# Design review: a minibinder against an Aquirufa DUF1330 domain-containing protein

Target sequence: MNRLQFYFKAQTAHGLHSPSIYSLYCEVLNPYLKGQLSYSQLKEALANRYSDCTIMEIQSYKDIAKIPQNTILLFEKPHSQEKIWNEIHSHEGVIQTVDLFDLGILFLKPICPKQHFYLRKMD

Starting binder, 93 residues: MNEEEMEEVAEEAAEELKKIKDKEKRLKFLRRVFEVFAPYINVENFEELAEEAVKAFAEGKSEELKELVKKKFHGYEDNEALKEFAEVIVELN

Modelled complex:
């Protein structure tokens, strides 16, 4: 999808019914989207928030079956690789997914229903 | 949305609007696009302009729409993509 189509689908805090995603959005994702956190600082914030998880960067879904469920995956520029991105976030081993347009975040812990969120900046 | 993102969205909106032939679908699309811009422009005149433009477009008031573009969108000269998008709106009314 292009950026306009993303903005049509994307939510801010107002549409979030998941308390965990709402809290993540307000405390980490929105600050990152507003430029208050660098990519390095985003990774640090995720690691601190999910101290029982490992942060890992990926480029394909072929690796997912071998990845421990306590892993949070980062996928850069998902809409540059639309087919691969669609395969990754639809994979049965990927539970919650967050699409920030320029970054994808994937949660593998099976502690909630499978959900895919499109999230954009809120001032 | 920063200025670069705003330019991308405005250009994509102009191109998509040119493809939409059904007047009702064009109106719905315009409303959606203005809703996307409103939180990021954060100027009182833009929100009022957007609502007036949507109404003028819906009512087929081409002269009113042209006047709105000349008067209000002219103040956004540092955003050429928004200016071009406004011109497409007028042409397709």
């Amino acid at each position: 999808m292009n950026r306009l189509q993303f903005y049509f689908k994307a939510q801010t805090a107002h549409g979030l019914h998941s308390p965990s995603i709402y809290s993540l959005y307000c405390e980490v994702l929105n600050p990152y989207l507003k430029g208050q956190l660098s990519y390095s600082q985003l990774k640090e914030a995720l690691a601190n928030r999910y101290s029982d998880c490992t942060i890992m960067e990926i480029q394909s879904y072929k690796d997912i079956a071998k990845i421990p469920q306590n892993t949070i995956l980062l996928f850069e520029k998902p809409h540059s690789q639309e087919k691969i991105w669609n395969e990754i976030h639809s994979h049965e081993g990927v539970i919650q997914t967050v699409d920030l347009f320029d970054l994808g975040i994937l949660f593998l812990k099976p502690i909630c229903p499978k959900q895919h969120f499109y999230l954009r900046k809120m001032d | 949305m920063n200025e670069e993102e705003m330019e991308e969205v405005a250009e994509e909106a102009a191109e998509e609007l040119k493809k939409i032939k059904d007047k009702e679908k064009r109106l719905k699309f315009l409303r959606r696009v203005f809703e996307v811009f409103a939180p990021y422009i954060n100027v009182e005149n833009f929100e009022e302009l957007a609502e007036e433009a949507v109404k003028a477009f819906a009512e087929g008031k081409s002269e009113e729409l042209k006047e709105l573009v000349k008067k209000k969108f002219h103040g956004y000269e540092d955003n050429e993509a928004l200016k071009e998008f406004a011109e497409v709106i007028v042409e397709l009314n």

The site centres on a helix near the target's N-terminus, where R3, L4, Y7 and F8 offer a positive charge beside a largely hydrophobic patch. Target loop residues N2, F101, R120, K121 and D123 complete it.

The starting binder meets R3 and L4 with helix 1, covers L4, Y7 and F8 with helix 2, and reaches R120 and K121 with its loop residue Y40. All structures and effects on binding described here are computed predictions, not laboratory measurements.

## Helix 1 and the start of the target helix

Round 1 introduces E12N/E52Q. Binder E12 rests against target N2 and hydrogen-bonds to the backbone of R3 and L4, while E52, in helix 3, lies off the interface. The predicted effect on binding, judged against the starting design, is an improvement, and both substitutions enter the running best. N12 keeps the old contacts and also lies against target L4. A shorter, neutral side chain may fit more closely here, though a contribution from E52Q cannot be excluded.

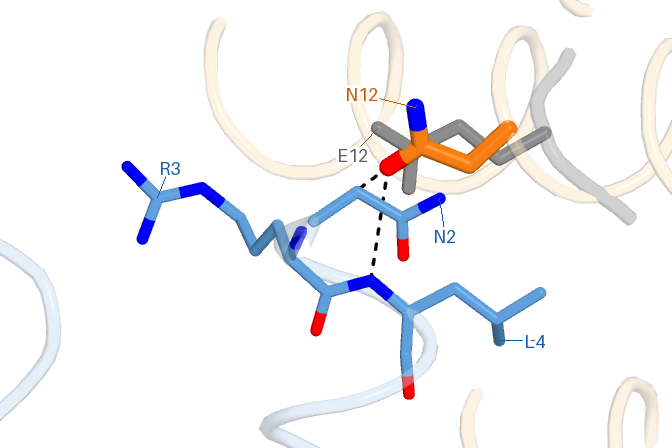
E12N beside target N2, R3 and L4, with the old side chain in gray, the new one in orange and target residues in blue. Throughout, dashed lines are the polar contacts of just the one model drawn; only those that persist from model to model count as bonds in the text.

## Helix 2 and the hydrophobic patch

Round 2 tries V33M/V36W. Binder V33 touches target L4, and V36 touches Y7 and F8. When introduced into this binder, the pair is predicted to impair binding severely, and it is dropped. The variant cannot be placed reliably on the target. Both replacements are bulkier than valine, so one or both may crowd a closely fitted surface.

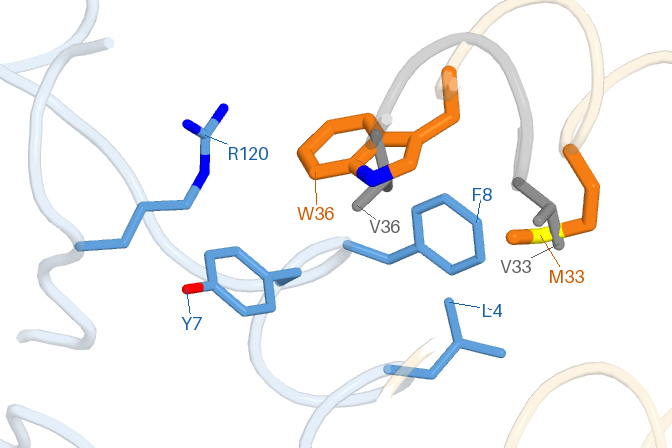
V33M/V36W with target L4, Y7, F8 and R120.

## The scaffold around the binding face

Round 3 makes A50G in helix 3, where the alanine has no lasting contact with the target. Against the running best, A50G likely wins on modelled binding and is carried forward. G50 makes no contact either, and glycine usually destabilizes helices, so the gain is unexplained.

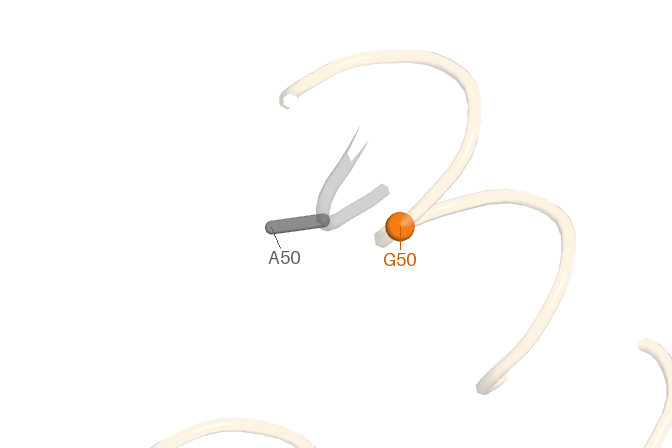
A50G, with no target residue near enough to draw.

Round 4 applies K19E/K28E, reversing charges in helices 1 and 2 that do not engage the target. The pair appears to have little effect on predicted binding and is not kept. Both glutamates stay clear of the interface.

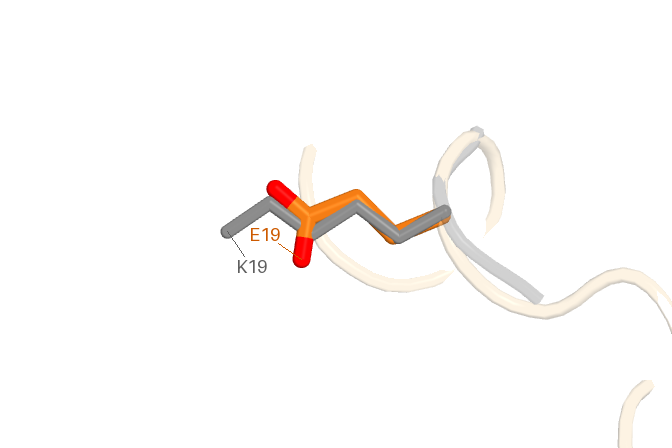
K19E, with no target residue in range.

Round 5 tests K18E, at another helix 1 lysine with no stable target partner. The computed effect on binding is a large reduction, so K18 stays. E18 also lacks a partner, and the contacts do not explain the loss. The lysine might support the binder's own fold.

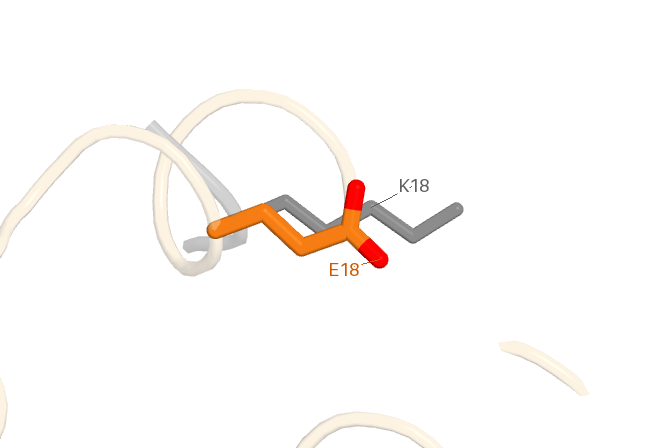
K18E, with no target residue close enough to show.

## Helix 1 against target R3, L4 and Y7

Round 6 introduces V9I, at a valine nestled against target R3, L4 and Y7. In this binder it has essentially no predicted effect on binding, and V9 stays. I9 touches the same residues, while binder E5 gains a hydrogen bond to Y7 and is no longer near the like charge of target D102. There seems to be room for the extra methyl group, but little reward.

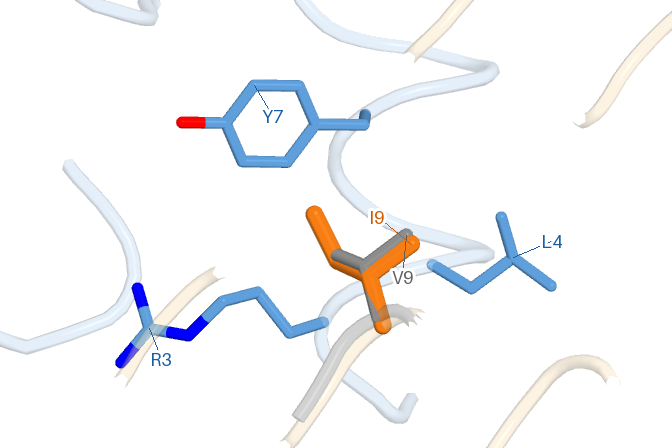
V9I among target R3, L4 and Y7.

Round 7 combines V9I/N12D, changing that valine and the asparagine that bonds to the backbone of target R3 and L4. Against the running best, the pair likely loses on modelled binding and is set aside. Both positions keep their contacts, and E5 shifts as in round 6. Since V9I alone is neutral, suspicion falls on the new charge at position 12.

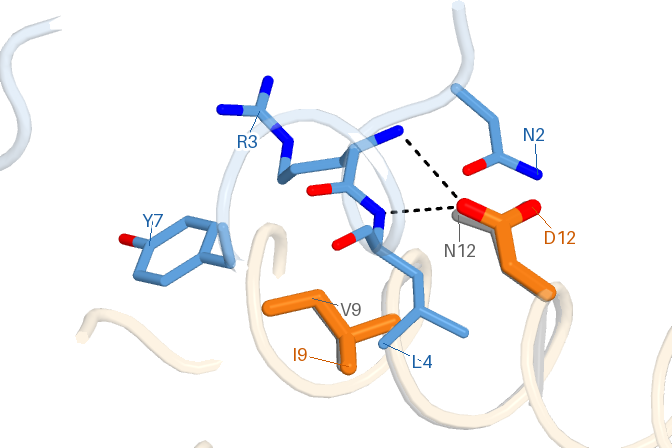
V9I/N12D with target N2, R3, L4 and Y7.

## The helical face and its flanking loops

Round 8 makes E8Y/R32V/V33K/Y40Q. Binder E8 forms a salt bridge with target R3, R32 lies on F8, and V33 meets L4. Binder Y40 touches Y7 and D123 and hydrogen-bonds to R120 and the K121 backbone. The set appears to impair predicted binding greatly and is discarded. No dependable bound arrangement emerges. Removing the salt bridge, putting a charge beside L4 and losing the ring at position 40 are all plausible causes.

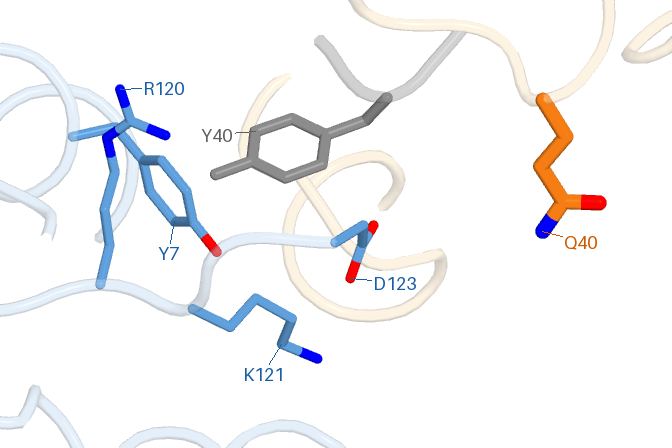
Y40Q laid onto the earlier design's pose, with target Y7, R120, K121 and D123.

Round 9 tries N2D/R32E. The binder's own N2 only grazes target K121, while R32 rests on F8. The expected effect on binding is a reduction, and neither substitution is kept. Both contacts persist, and binder E5 again bonds to Y7 and leaves D102. Arginine may suit the aromatic ring of F8 better than a carboxylate does, but N2D could share the blame.

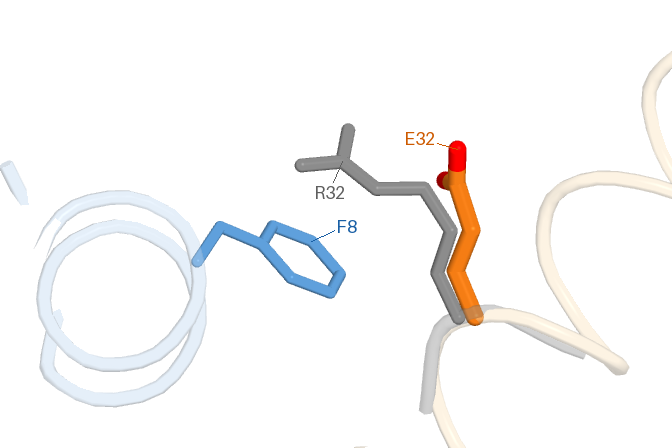
R32E beside target F8.

Round 10 applies V9I/R32S/V36I/A53L. Binder V9, R32 and V36 together cover target R3, L4, Y7 and F8, while A53 is outside the interface. Introduced together, these substitutions are predicted to weaken binding sharply and are rejected. The substituted positions keep their partners, but binder F29 loses F8, and Y40 exchanges its Y7 contact and R120 hydrogen bond for a hydrogen bond to D123. Reshaping helix 2 may displace these aromatic neighbours.

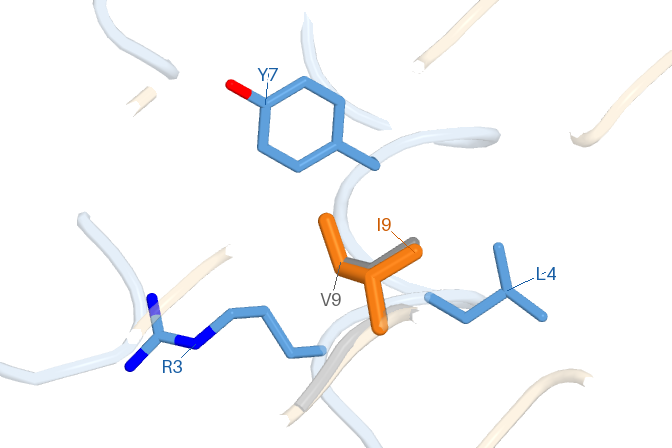
V9I, one of this round's substitutions, with target R3, L4 and Y7.

Round 11 tests N42P, at a loop residue that does not engage the target. Against the running best, it likely ties on computed binding and is not adopted. P42 adds no contact, and the loop seems to tolerate its rigidity.

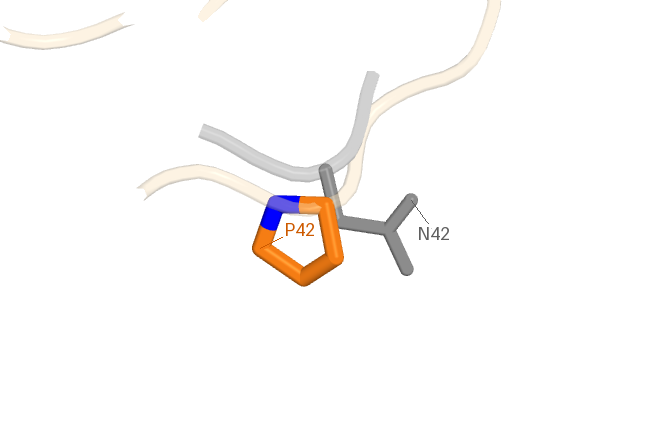
N42P, with no target residue near enough to appear.

Round 12 makes M1L/V9K/R32T/V36I. Binder M1 touches target Y7, V9 meets R3, L4 and Y7, R32 meets F8, and V36 spans Y7 and F8. The set appears to damage predicted binding heavily and is dropped. The binder's placement becomes uncertain. A lysine beside hydrophobic L4 and positive R3 is a reasonable suspect, though it is not tested alone.

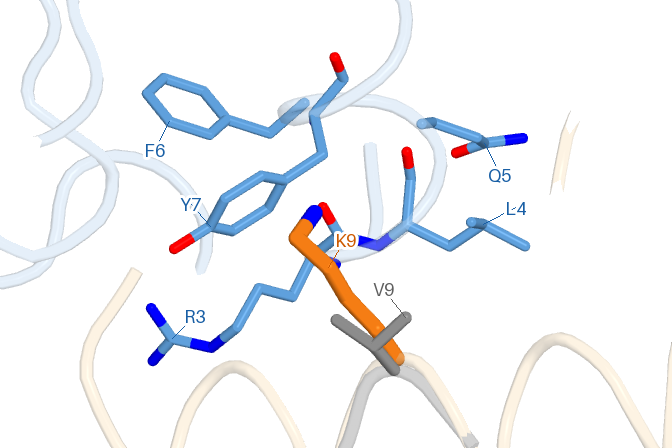
V9K laid onto the earlier design's pose, with target R3, L4, Q5, F6 and Y7.

## The contact helices and their supporting scaffold

Round 13 introduces N12D alone. Binder N12 touches target N2 and L4 and bonds to the R3 and L4 backbone. The modelled effect on binding is a reduction, so N12 stays. D12 has the same contacts and nearly the same shape, which points to its charge. A carboxylate may cost more to strip of water than an amide.

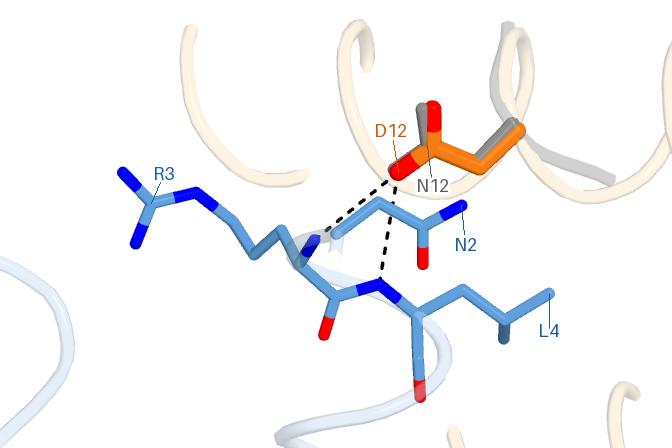
N12D with target N2, R3 and L4.

Round 14 combines V9I/N42P/K72M/E87D. Of the old residues, only V9 contacts the target, at R3, L4 and Y7. In this binder the combination is predicted to improve binding, and it becomes the running best. I9 keeps those partners, E5 shifts as in round 6, and the other new residues stay off the interface. V9I and N42P each tie alone, so the gain may come from K72M in helix 4, E87D in helix 5, or a joint effect.

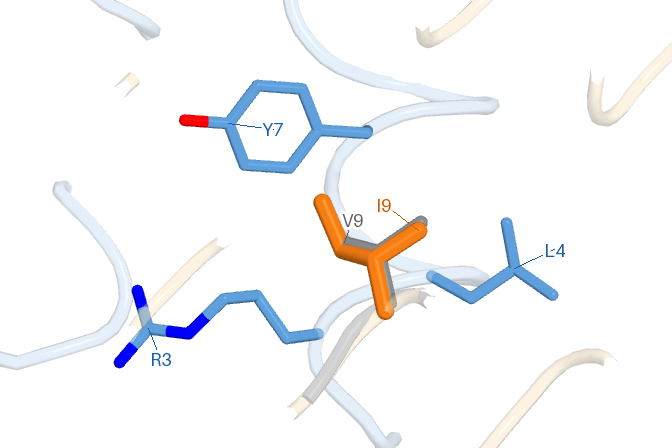
V9I against target R3, L4 and Y7.

Round 15 tries L27V, at a helix 2 leucine without a regular target partner. It appears to leave predicted binding about unchanged and is not kept. V27 likewise stays out of the interface.

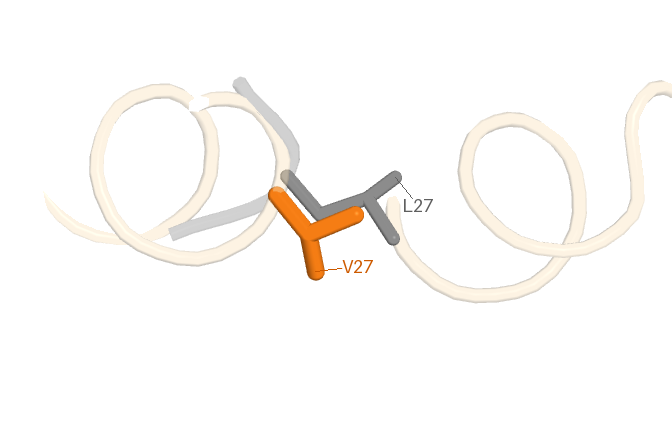
L27V, with no target residue within drawing range.

Round 16 applies N12E/R32S/V36I/D87E. Binder N12 holds the start of the target helix, R32 and V36 cover its aromatic residues, and D87 is off the interface. The predicted effect on binding is a large reduction, and the running best stands. The new residues keep the same partners, but binder V33 loses target L4. The acid at position 12 and the R32S/V36I pair shared with round 10 may both contribute.

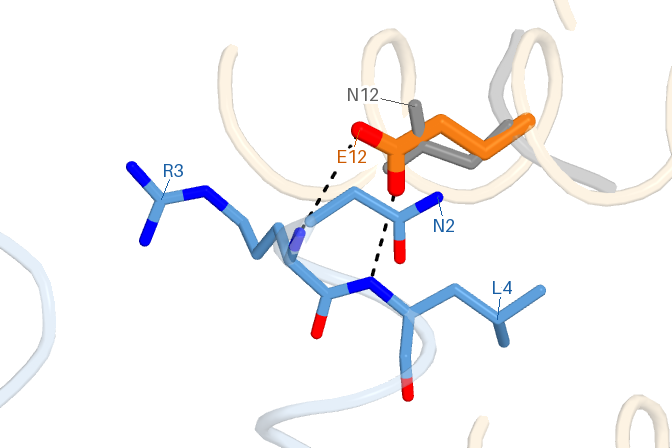
N12E with target N2, R3 and L4.

## The whole interface

The best design comes from round 14 and carries V9I/E12N/N42P/A50G/E52Q/K72M/E87D. It is predicted to bind far better than the start, with a confidently modelled interface.

Final sequence: MNEEEMEEIAENAAEELKKIKDKEKRLKFLRRVFEVFAPYIPVENFEELGEQAVKAFAEGKSEELKELVKKMFHGYEDNEALKEFADVIVELN

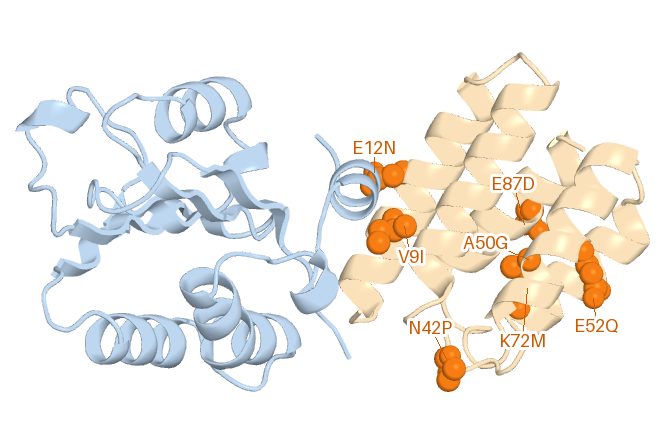
The final complex, with the target in pale blue, the binder in pale orange and side chains that differ from the start as orange spheres.

On binder helix 1, the predictions favor a neutral asparagine at position 12 against the backbone of target R3 and L4, and valine or isoleucine at position 9. The favored design also keeps E5 and E8 as salt-bridge partners for target R3, with E5 reaching K121 and Y7 as well.

Over target L4, Y7 and F8, the predictions favor keeping binder M1, F29, R32 and the compact valines at 33 and 36, with Y40 linking Y7 to the loop at R120 and K121. This advice is less certain, because F29 is never varied and the others change only in groups.

The predictions argue against an acid at position 12 and, more tentatively, against lysine at 9 or 33, extra bulk at 33 or 36, and replacing R32. Away from the interface they favor G50 and disfavor glutamate in place of K18, for reasons the contacts do not reveal.